Mutating a nanobody against a Mycolicibacterium LysR substrate binding domain protein

The starting design was a 114-residue nanobody that sat across a short helix and neighbouring loops of a LysR substrate binding domain protein from Mycolicibacterium. Every structure and outcome here came from computational prediction, and none was measured in a lab.

Target sequence: MMRYVPVASPGFVARHLPDGFTARAAAAAPSLAWNRADGLQDMLVRKAFRRNISRPVHYVPTADGFGAAVHAGLGWGMFPADLAADTLADGSFVRISDIHLDVPLYWQCWKLDSPLLDRLTEAVLAARGRTTE

Starting nanobody: QVQLQESGGGLVQAGGSLRLSCAASGSISDFNLHGWYRQAPGKQREFVAISLKRYTEYAGSVKGRFTISRDNAKNTVYLQMNSLEPEDTAVYYCNVFMNGKHYWGQGTQVTVSA

The two are predicted to dock like this:
């Protein structure tokens, strides 16, 4: 299982979440998704608010691009908790909710269309051993 | 329990300086997103400055004139406001963003006379 947490830049919070991460904010604030098959942002919103909420989406199908888009304040996104640990610790990213998603690791691989991210995912799994947490 | 108390507001002439303080209580730390917002009469509350750990960001209208900082020993966040202009007149609010929610102080009035 891989844990995903919702993150954004501090600047994104100031501009797009002035009243917090509410259902109204989720409808207006841009989200980032890997591709059209990436449903993690929809799942988080459904878990938080118990209904589907349509919202602006930017698609960013690379690991470097996705992180850069969050950092630049283009949207909030779902990040593996372990990969976000350094950015949360140094303040580059902020958790926008205490809700998380636990996702089977093989589901993450099928949503990725990039060989580079596949290799990164495999390296993270091999180095961490986190499937037994 | 989150509690925020602003101080340091007042009347100052254009070109002058003020330093606002925000004392935080309870479980608030430098791991939380701190900020300053302001609201002028008849306007919506607007972002001024934010800080989280070493990260800072400023509204374009105050960049280069205002500085946000933190004293961890006192659990206090500051806003140093230099080269003040009449357009900076507003109620200034201290803020913490935690787990998707904003927490606000009661505000301190800053008035800049021409």
């Amino acid at each position: 299982m891989m844990r995903y947490v919702p993150v954004a830049s501090p600047g994104f919070v100031a501009r797009h979440l002035p009243d917090g991460f509410t259902a109204r904010a989720a409808a207006a604030a841009p989200s980032l998704a890997w591709n059209r098959a990436d449903g993690l942002q929809d799942m988080l919103v459904r878990k938080a608010f118990r209904r589907n909420i349509s919202r602006p989406v930017h698609y960013v199908p690379t690991a470097d691009g996705f992180g850069a888009a969050v950092h630049a304040g283009l949207g909030w996104g779902m990040f593996p908790a372990d990969l976000a640990a350094d950015t949360l610790a140094d303040g580059s990213f902020v958790r926008i909710s205490d809700i998380h998603l636990d996702v089977p690791l093989y589901w993450q691989c099928w949503k990725l269309d990039s060989p580079l991210l596949d290799r990164l995912t495999e390296a993270v799994l091999a180095a961490r051993g986190r499937t037994t947490e | 329990q989150v509690q925020l108390q602003e101080s340091g507001g007042g009347l100052v002439q254009a070109g002058g300086s003020l330093r606002l303080s925000c004392a935080a209580s309870g479980s608030i730390s430098d791991f939380n997103l701190h900020g300053w917002y302001r609201q002028a009469p008849g306007k919506q509350r607007e972002f001024v400055a934010i800080s989280l750990k070493r990260y800072t960001e400023y509204a374009g209208s105050v960049k280069g004139r205002f500085t946000i900082s933190r004293d961890n020993a006192k659990n206090t966040v500051y806003l140093q406001m230099n080269s003040l202009e009449p357009e900076d007149t507003a109620v200034y609010y201290c803020n913490v963003f935690m787990n998707g929610k904003h927490y606000w102080g009661q505000g301190t009035q800053v008035t800049v006379s021409a």

Numbering runs sequentially along each chain, not by an antibody scheme. The binder's Leu33, Phe47, Ile50 and Tyr55 covered a nonpolar target patch formed by Pro10, Val13 and Ala14. CDR2 also reached target Arg15, Asp90 and Gly91, while CDR3 touched the target loops spanning Leu17 to Phe21 and Val94 to Asp98. This design was the first lead, and each variant was built on and compared with the current lead.

1. K53N and F97K changed binder Lys53, which rested against target Asp90, and Phe97, which contacted target Val13, Val94 and Ile96. The pair was predicted to be strongly affinity-reducing. No reliable binding pose emerged, and either mutation could have been responsible.

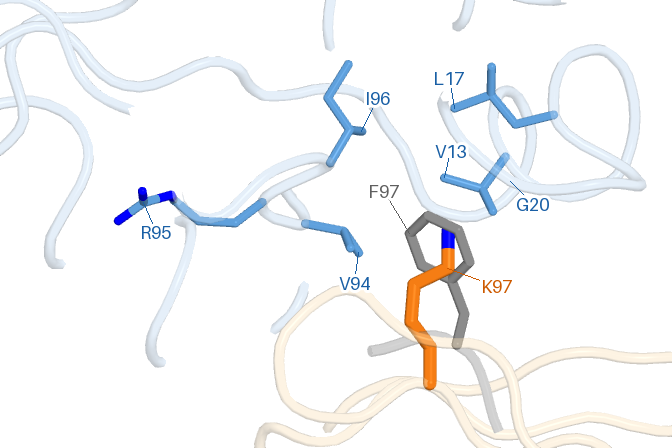
F97K is overlaid on the earlier pose, with the old side chain gray, the new one orange, and target residues including Val13, Val94 and Ile96 blue. Dashes in these pictures mark polar contacts in a single prediction; the description keeps to bonds found in a majority of the models.

2. L52I altered the binder leucine lying on target Gly91, while F97K again replaced the ring beside target Val13. This variant was predicted to lose much of its affinity. Its placement was uncertain, and the shared Lys97 became a suspect.

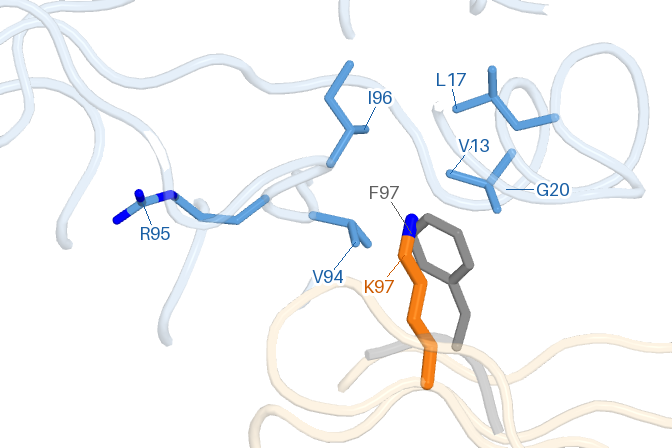
F97K is superimposed on the earlier pose near target Val13, Val94 and Ile96.

3. E57D shortened the binder's salt-bridge partner for target Arg15, and F97L put leucine in place of the CDR3 phenylalanine. The sequence containing both was predicted to bind far more loosely. No dependable contacts could be read, but leucine may have been too small to replace the ring.

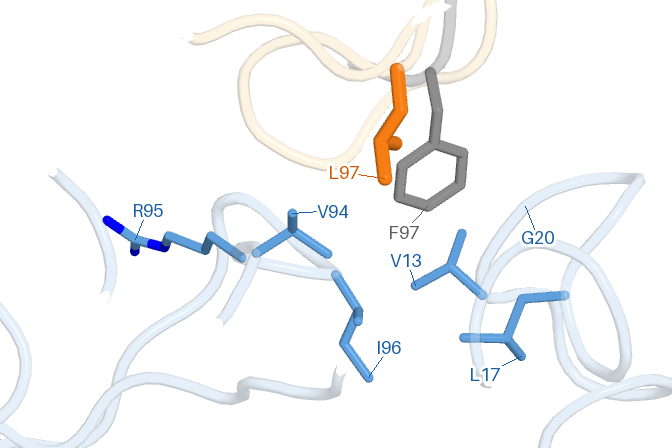
F97L is shown with target Val13, Leu17, Val94 and Ile96.

4. Y55L replaced the binder tyrosine touching target Pro10, again alongside F97L. The computed interface was much worse than that of the current lead, with no settled pose. Both Leu97 variants had fared badly, suggesting that hydrophobicity alone was insufficient, although F97L was never isolated.

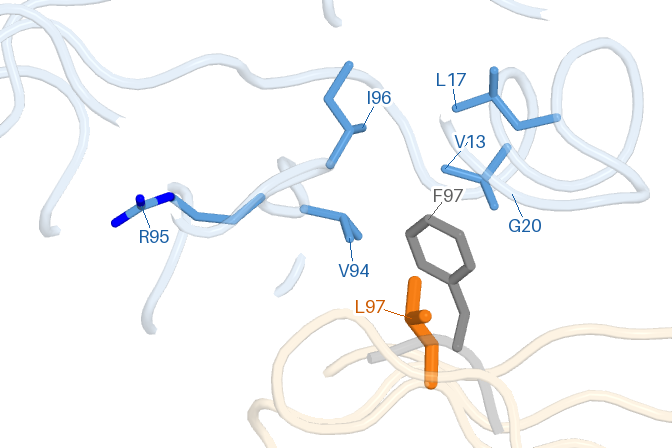
F97L is laid onto the earlier pose beside target Val13, Val94 and Ile96.

5. K53N alone changed the binder lysine next to target Asp90. The prediction was a far less potent binder than the current lead, with no trustworthy orientation. The earlier packing contact did not explain so large an effect.

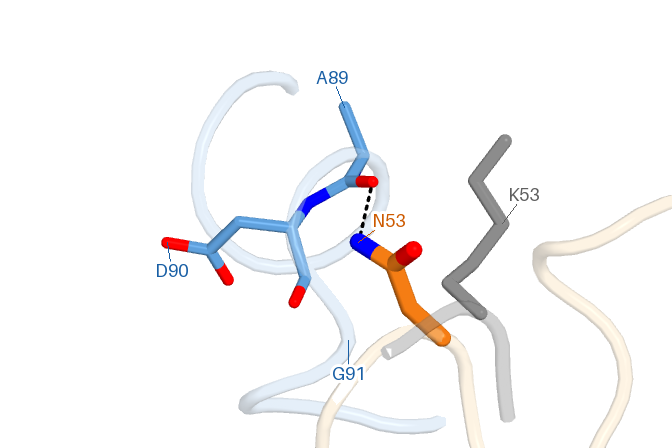
K53N is shown beside target Ala89, Asp90 and Gly91.

6. F97K alone replaced the ring contacting target Val13, Val94 and Ile96. The binder ended up with far worse predicted binding and could not be placed reliably. Pushing a charged amine among nonpolar side chains probably cost hydration without offering a partner, and this could account for the first two results.

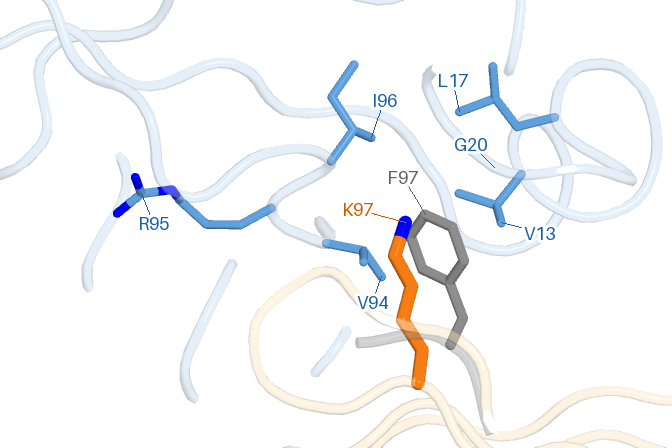
F97K is overlaid on the earlier pose among target Val13, Leu17 and Ile96.

7. K53V put a small branched residue at the contact with target Asp90, together with F97K at the nonpolar cluster. The prediction classed the pair as strongly affinity-reducing. No clear pose formed, and with Lys97 present, little could be learned about valine.

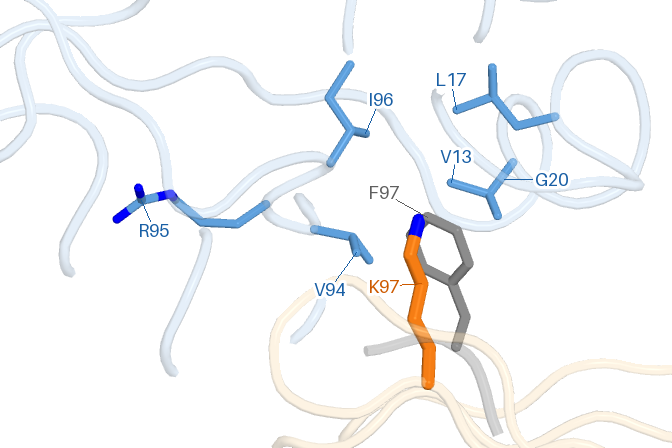
F97K appears on the earlier pose with target Val13, Gly20 and Val94.

8. L33Y enlarged the CDR1 residue touching target Pro10 and Val13, and L52Q made the contact with target Gly91 polar. The variant suffered a large loss of predicted affinity. Its contacts were unresolved, but crowding by tyrosine or poorer packing by glutamine could have contributed.

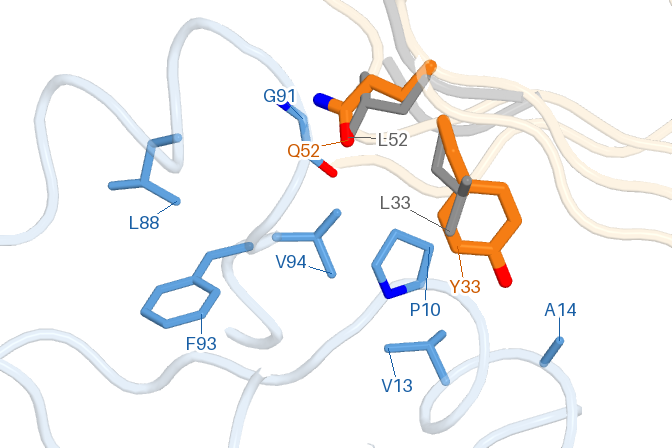
L33Y and L52Q are shown with target Pro10, Val13 and Gly91.

9. N99S shortened the binder residue against target Asp98. H102F replaced a histidine that touched target Pro18 and Asp19 and hydrogen-bonded to the Leu17 backbone. This sequence was expected to bind far more loosely and had no convincing pose. Phenylalanine cannot make that hydrogen bond, a plausible cause, though the mutations were not separated.

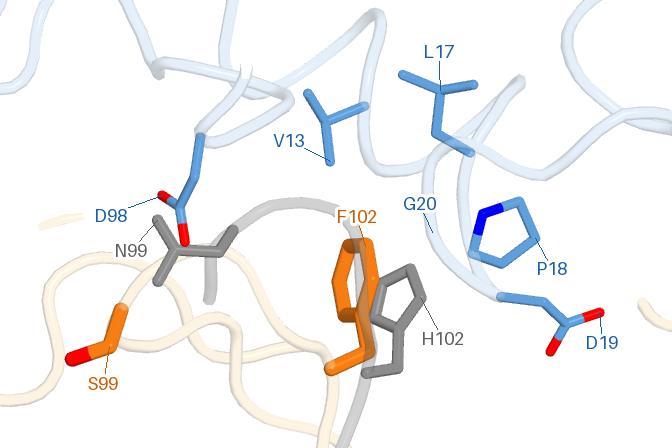
H102F and N99S are shown with target Leu17, Pro18, Asp19 and Asp98.

10. I50V removed one carbon from the CDR2 side chain resting on target Pro10. The modelled interface was worse than that of the current lead. The geometry was uncertain, but valine may have fallen short of the proline ring.

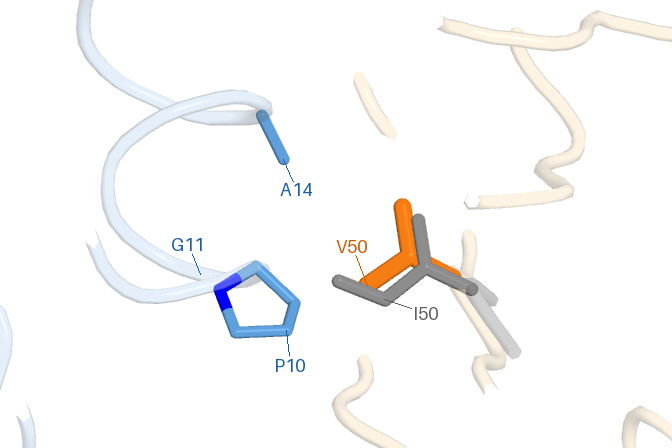
I50V is shown near target Pro10, Gly11 and Ala14.

11. N99R introduced a positive charge where the binder's asparagine had met target Asp98. It was predicted to render the binder less potent. Without a dependable pose, no salt bridge could be established, and arginine may have been too bulky to exploit the nearby acid.

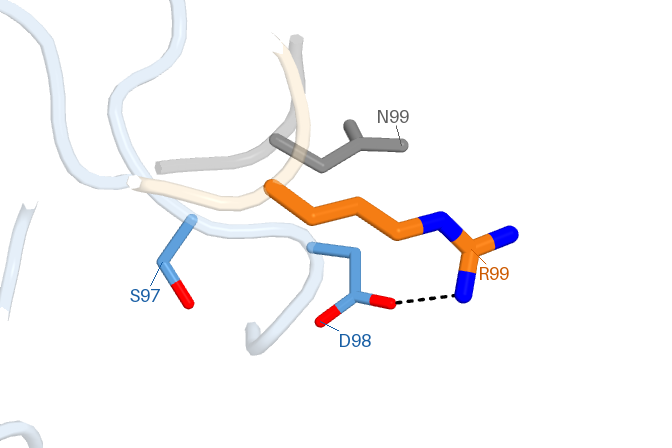
N99R is shown beside target Ser97 and Asp98.

12. L52I and K53L changed the adjacent binder residues touching target Gly91 and Asp90. Predicted binding ended up worse, and the placement remained unclear. Leucine may have been a poor neighbour for the charged aspartate.

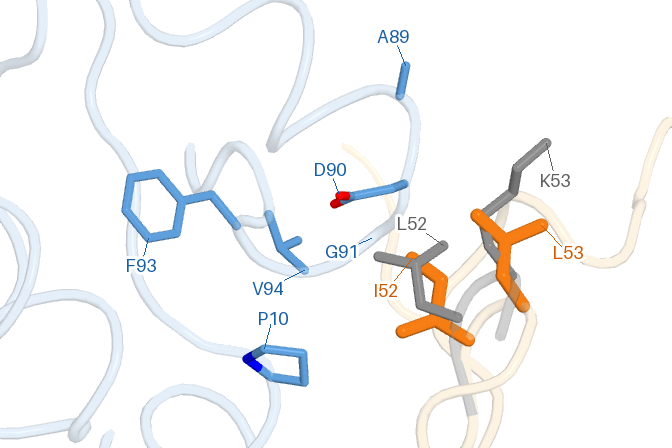
L52I and K53L are shown with target Pro10, Asp90 and Gly91.

13. E57D, at the salt bridge to target Arg15, was combined with F97K, at the contact with target Val13, Val94 and Ile96. The pair was computed to be strongly affinity-reducing, with no credible pose. Lys97 probably masked whatever Asp57 did.

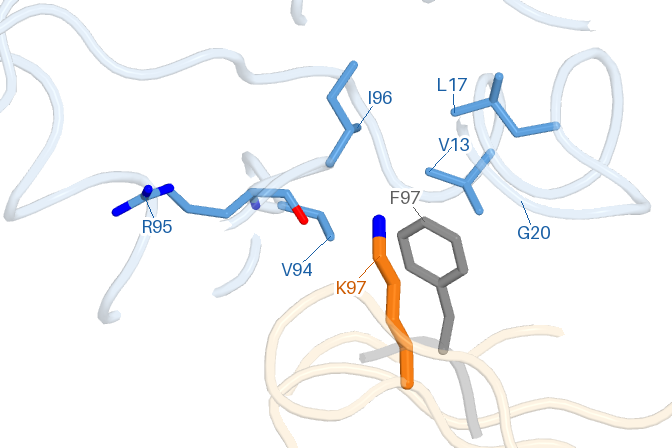
F97K is superimposed on the earlier pose beside target Val13, Val94 and Ile96.

14. L52I and K53N changed the binder's contacts with target Gly91 and Asp90. This variant gained predicted affinity and became the current lead. Ile52 touched target Pro10 as well as Gly91, and Asn53 hydrogen-bonded to the target's Asp90 backbone. Elsewhere, binder Phe97 lost contact with target Val94, Asn99 left target Asp98, and Gly100 lost its backbone hydrogen bond to target Phe21. Since K53N alone had been very unfavourable, isoleucine may have positioned the loop so that asparagine could make its bond. L52I was never tried alone.

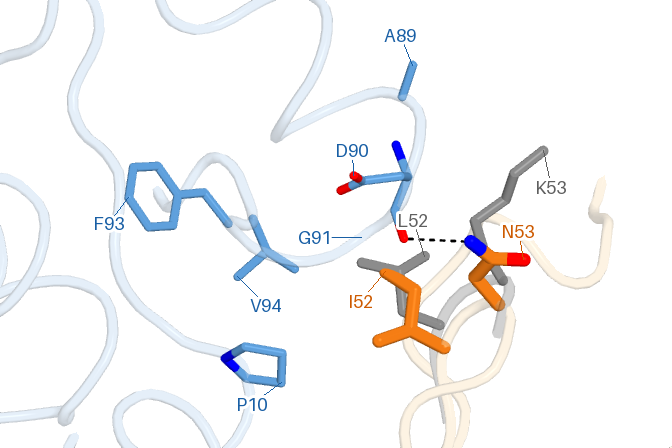
L52I and K53N are shown with target Pro10, Asp90 and Gly91.

15. D30S changed a CDR1 residue with no consistent target contact, and E57D shortened the acid paired with target Arg15. The sequence containing both was predicted to bind more tightly, and both were carried forward. Ser30 made no lasting contact either, while Asp57 kept the salt bridge. Binder Gly100 picked up a backbone hydrogen bond to target Ile96, also seen in the starting design. The shorter acid may have seated CDR2 better, but the contacts did not show which mutation helped.

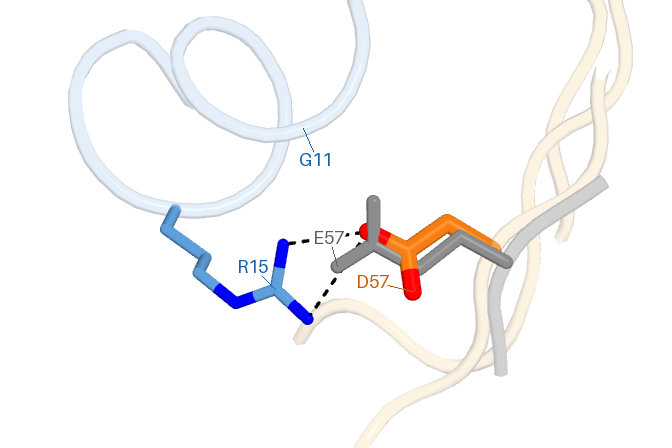
E57D is shown with target Gly11 and Arg15.

16. G100V added a side chain to the CDR3 glycine whose backbone had hydrogen-bonded, with some variation between models, to target Phe21 and Ile96. The predicted interface was far better than that of the current lead, and the mutation was kept. In place of those bonds, Val100 nestled against target Arg95, Ile96 and Ser97. Binder Tyr37 now reached target Ala14, and target Asp90 gained a salt bridge from Arg54 and a hydrogen bond from Tyr55, although Phe97 lost contact with target Ile96. Valine probably supplied packing that glycine could not, and the distant changes suggested that the whole binder had settled differently.

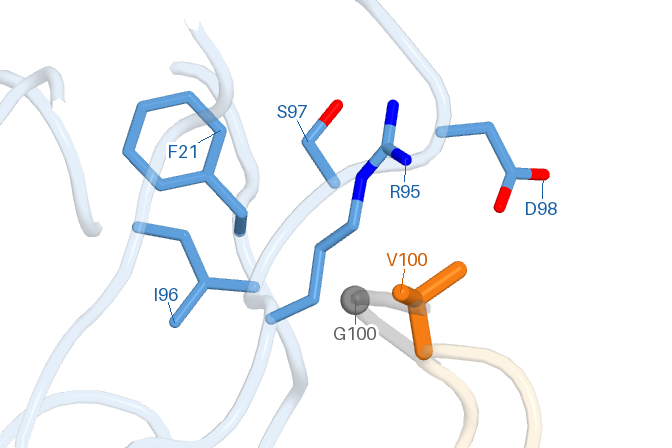
G100V is shown with target Phe21, Arg95, Ile96 and Ser97.

The best design carried D30S, L52I, K53N, E57D and G100V. Its interface was confidently modelled, and its predicted binding was far better than that of the starting design.

Final nanobody: QVQLQESGGGLVQAGGSLRLSCAASGSISSFNLHGWYRQAPGKQREFVAISINRYTDYAGSVKGRFTISRDNAKNTVYLQMNSLEPEDTAVYYCNVFMNVKHYWGQGTQVTVSA

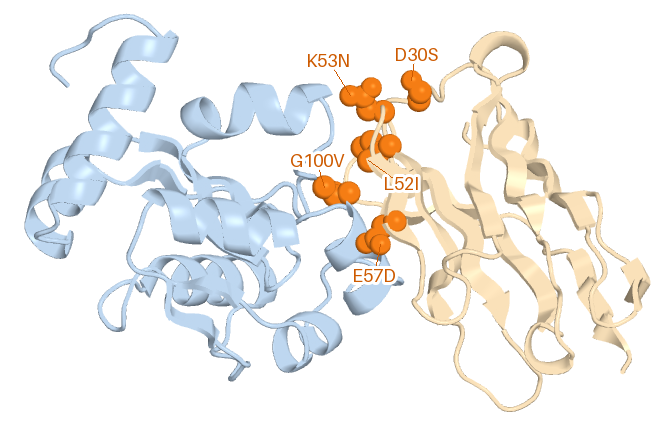
The final complex shows the target in pale blue and the binder in pale orange, with side chains that differ from the start as orange spheres.

The predictions favoured nonpolar coverage of target Pro10, Val13 and Ala14, supplied by binder Leu33, Tyr37, Phe47, Ile50 and Ile52. In CDR3, they favoured aromatic Phe97, which touched target Val13 and Val94 in the final model, and compact Val100 against target Arg95 to Ser97, the clearest single gain. Binder His102 supplied hydrogen bonds to the backbone of target Leu17 and Pro18.

Around that core, the favoured design matched the target's charges with polar partners. Binder Asn53, Arg54 and Tyr55 surrounded target Asp90, Arg45 paired with target Asp19, and Asp57 and the Tyr58 backbone engaged target Arg15.

The predictions argued against lysine at binder position 97, valine at 50 and arginine at 99. Leu97, Leu55, Leu53, Tyr33, Gln52, Ser99 and Phe102 were suspect only as members of pairs. Asn53 was favoured only alongside Ile52, so those two positions were best treated as a unit.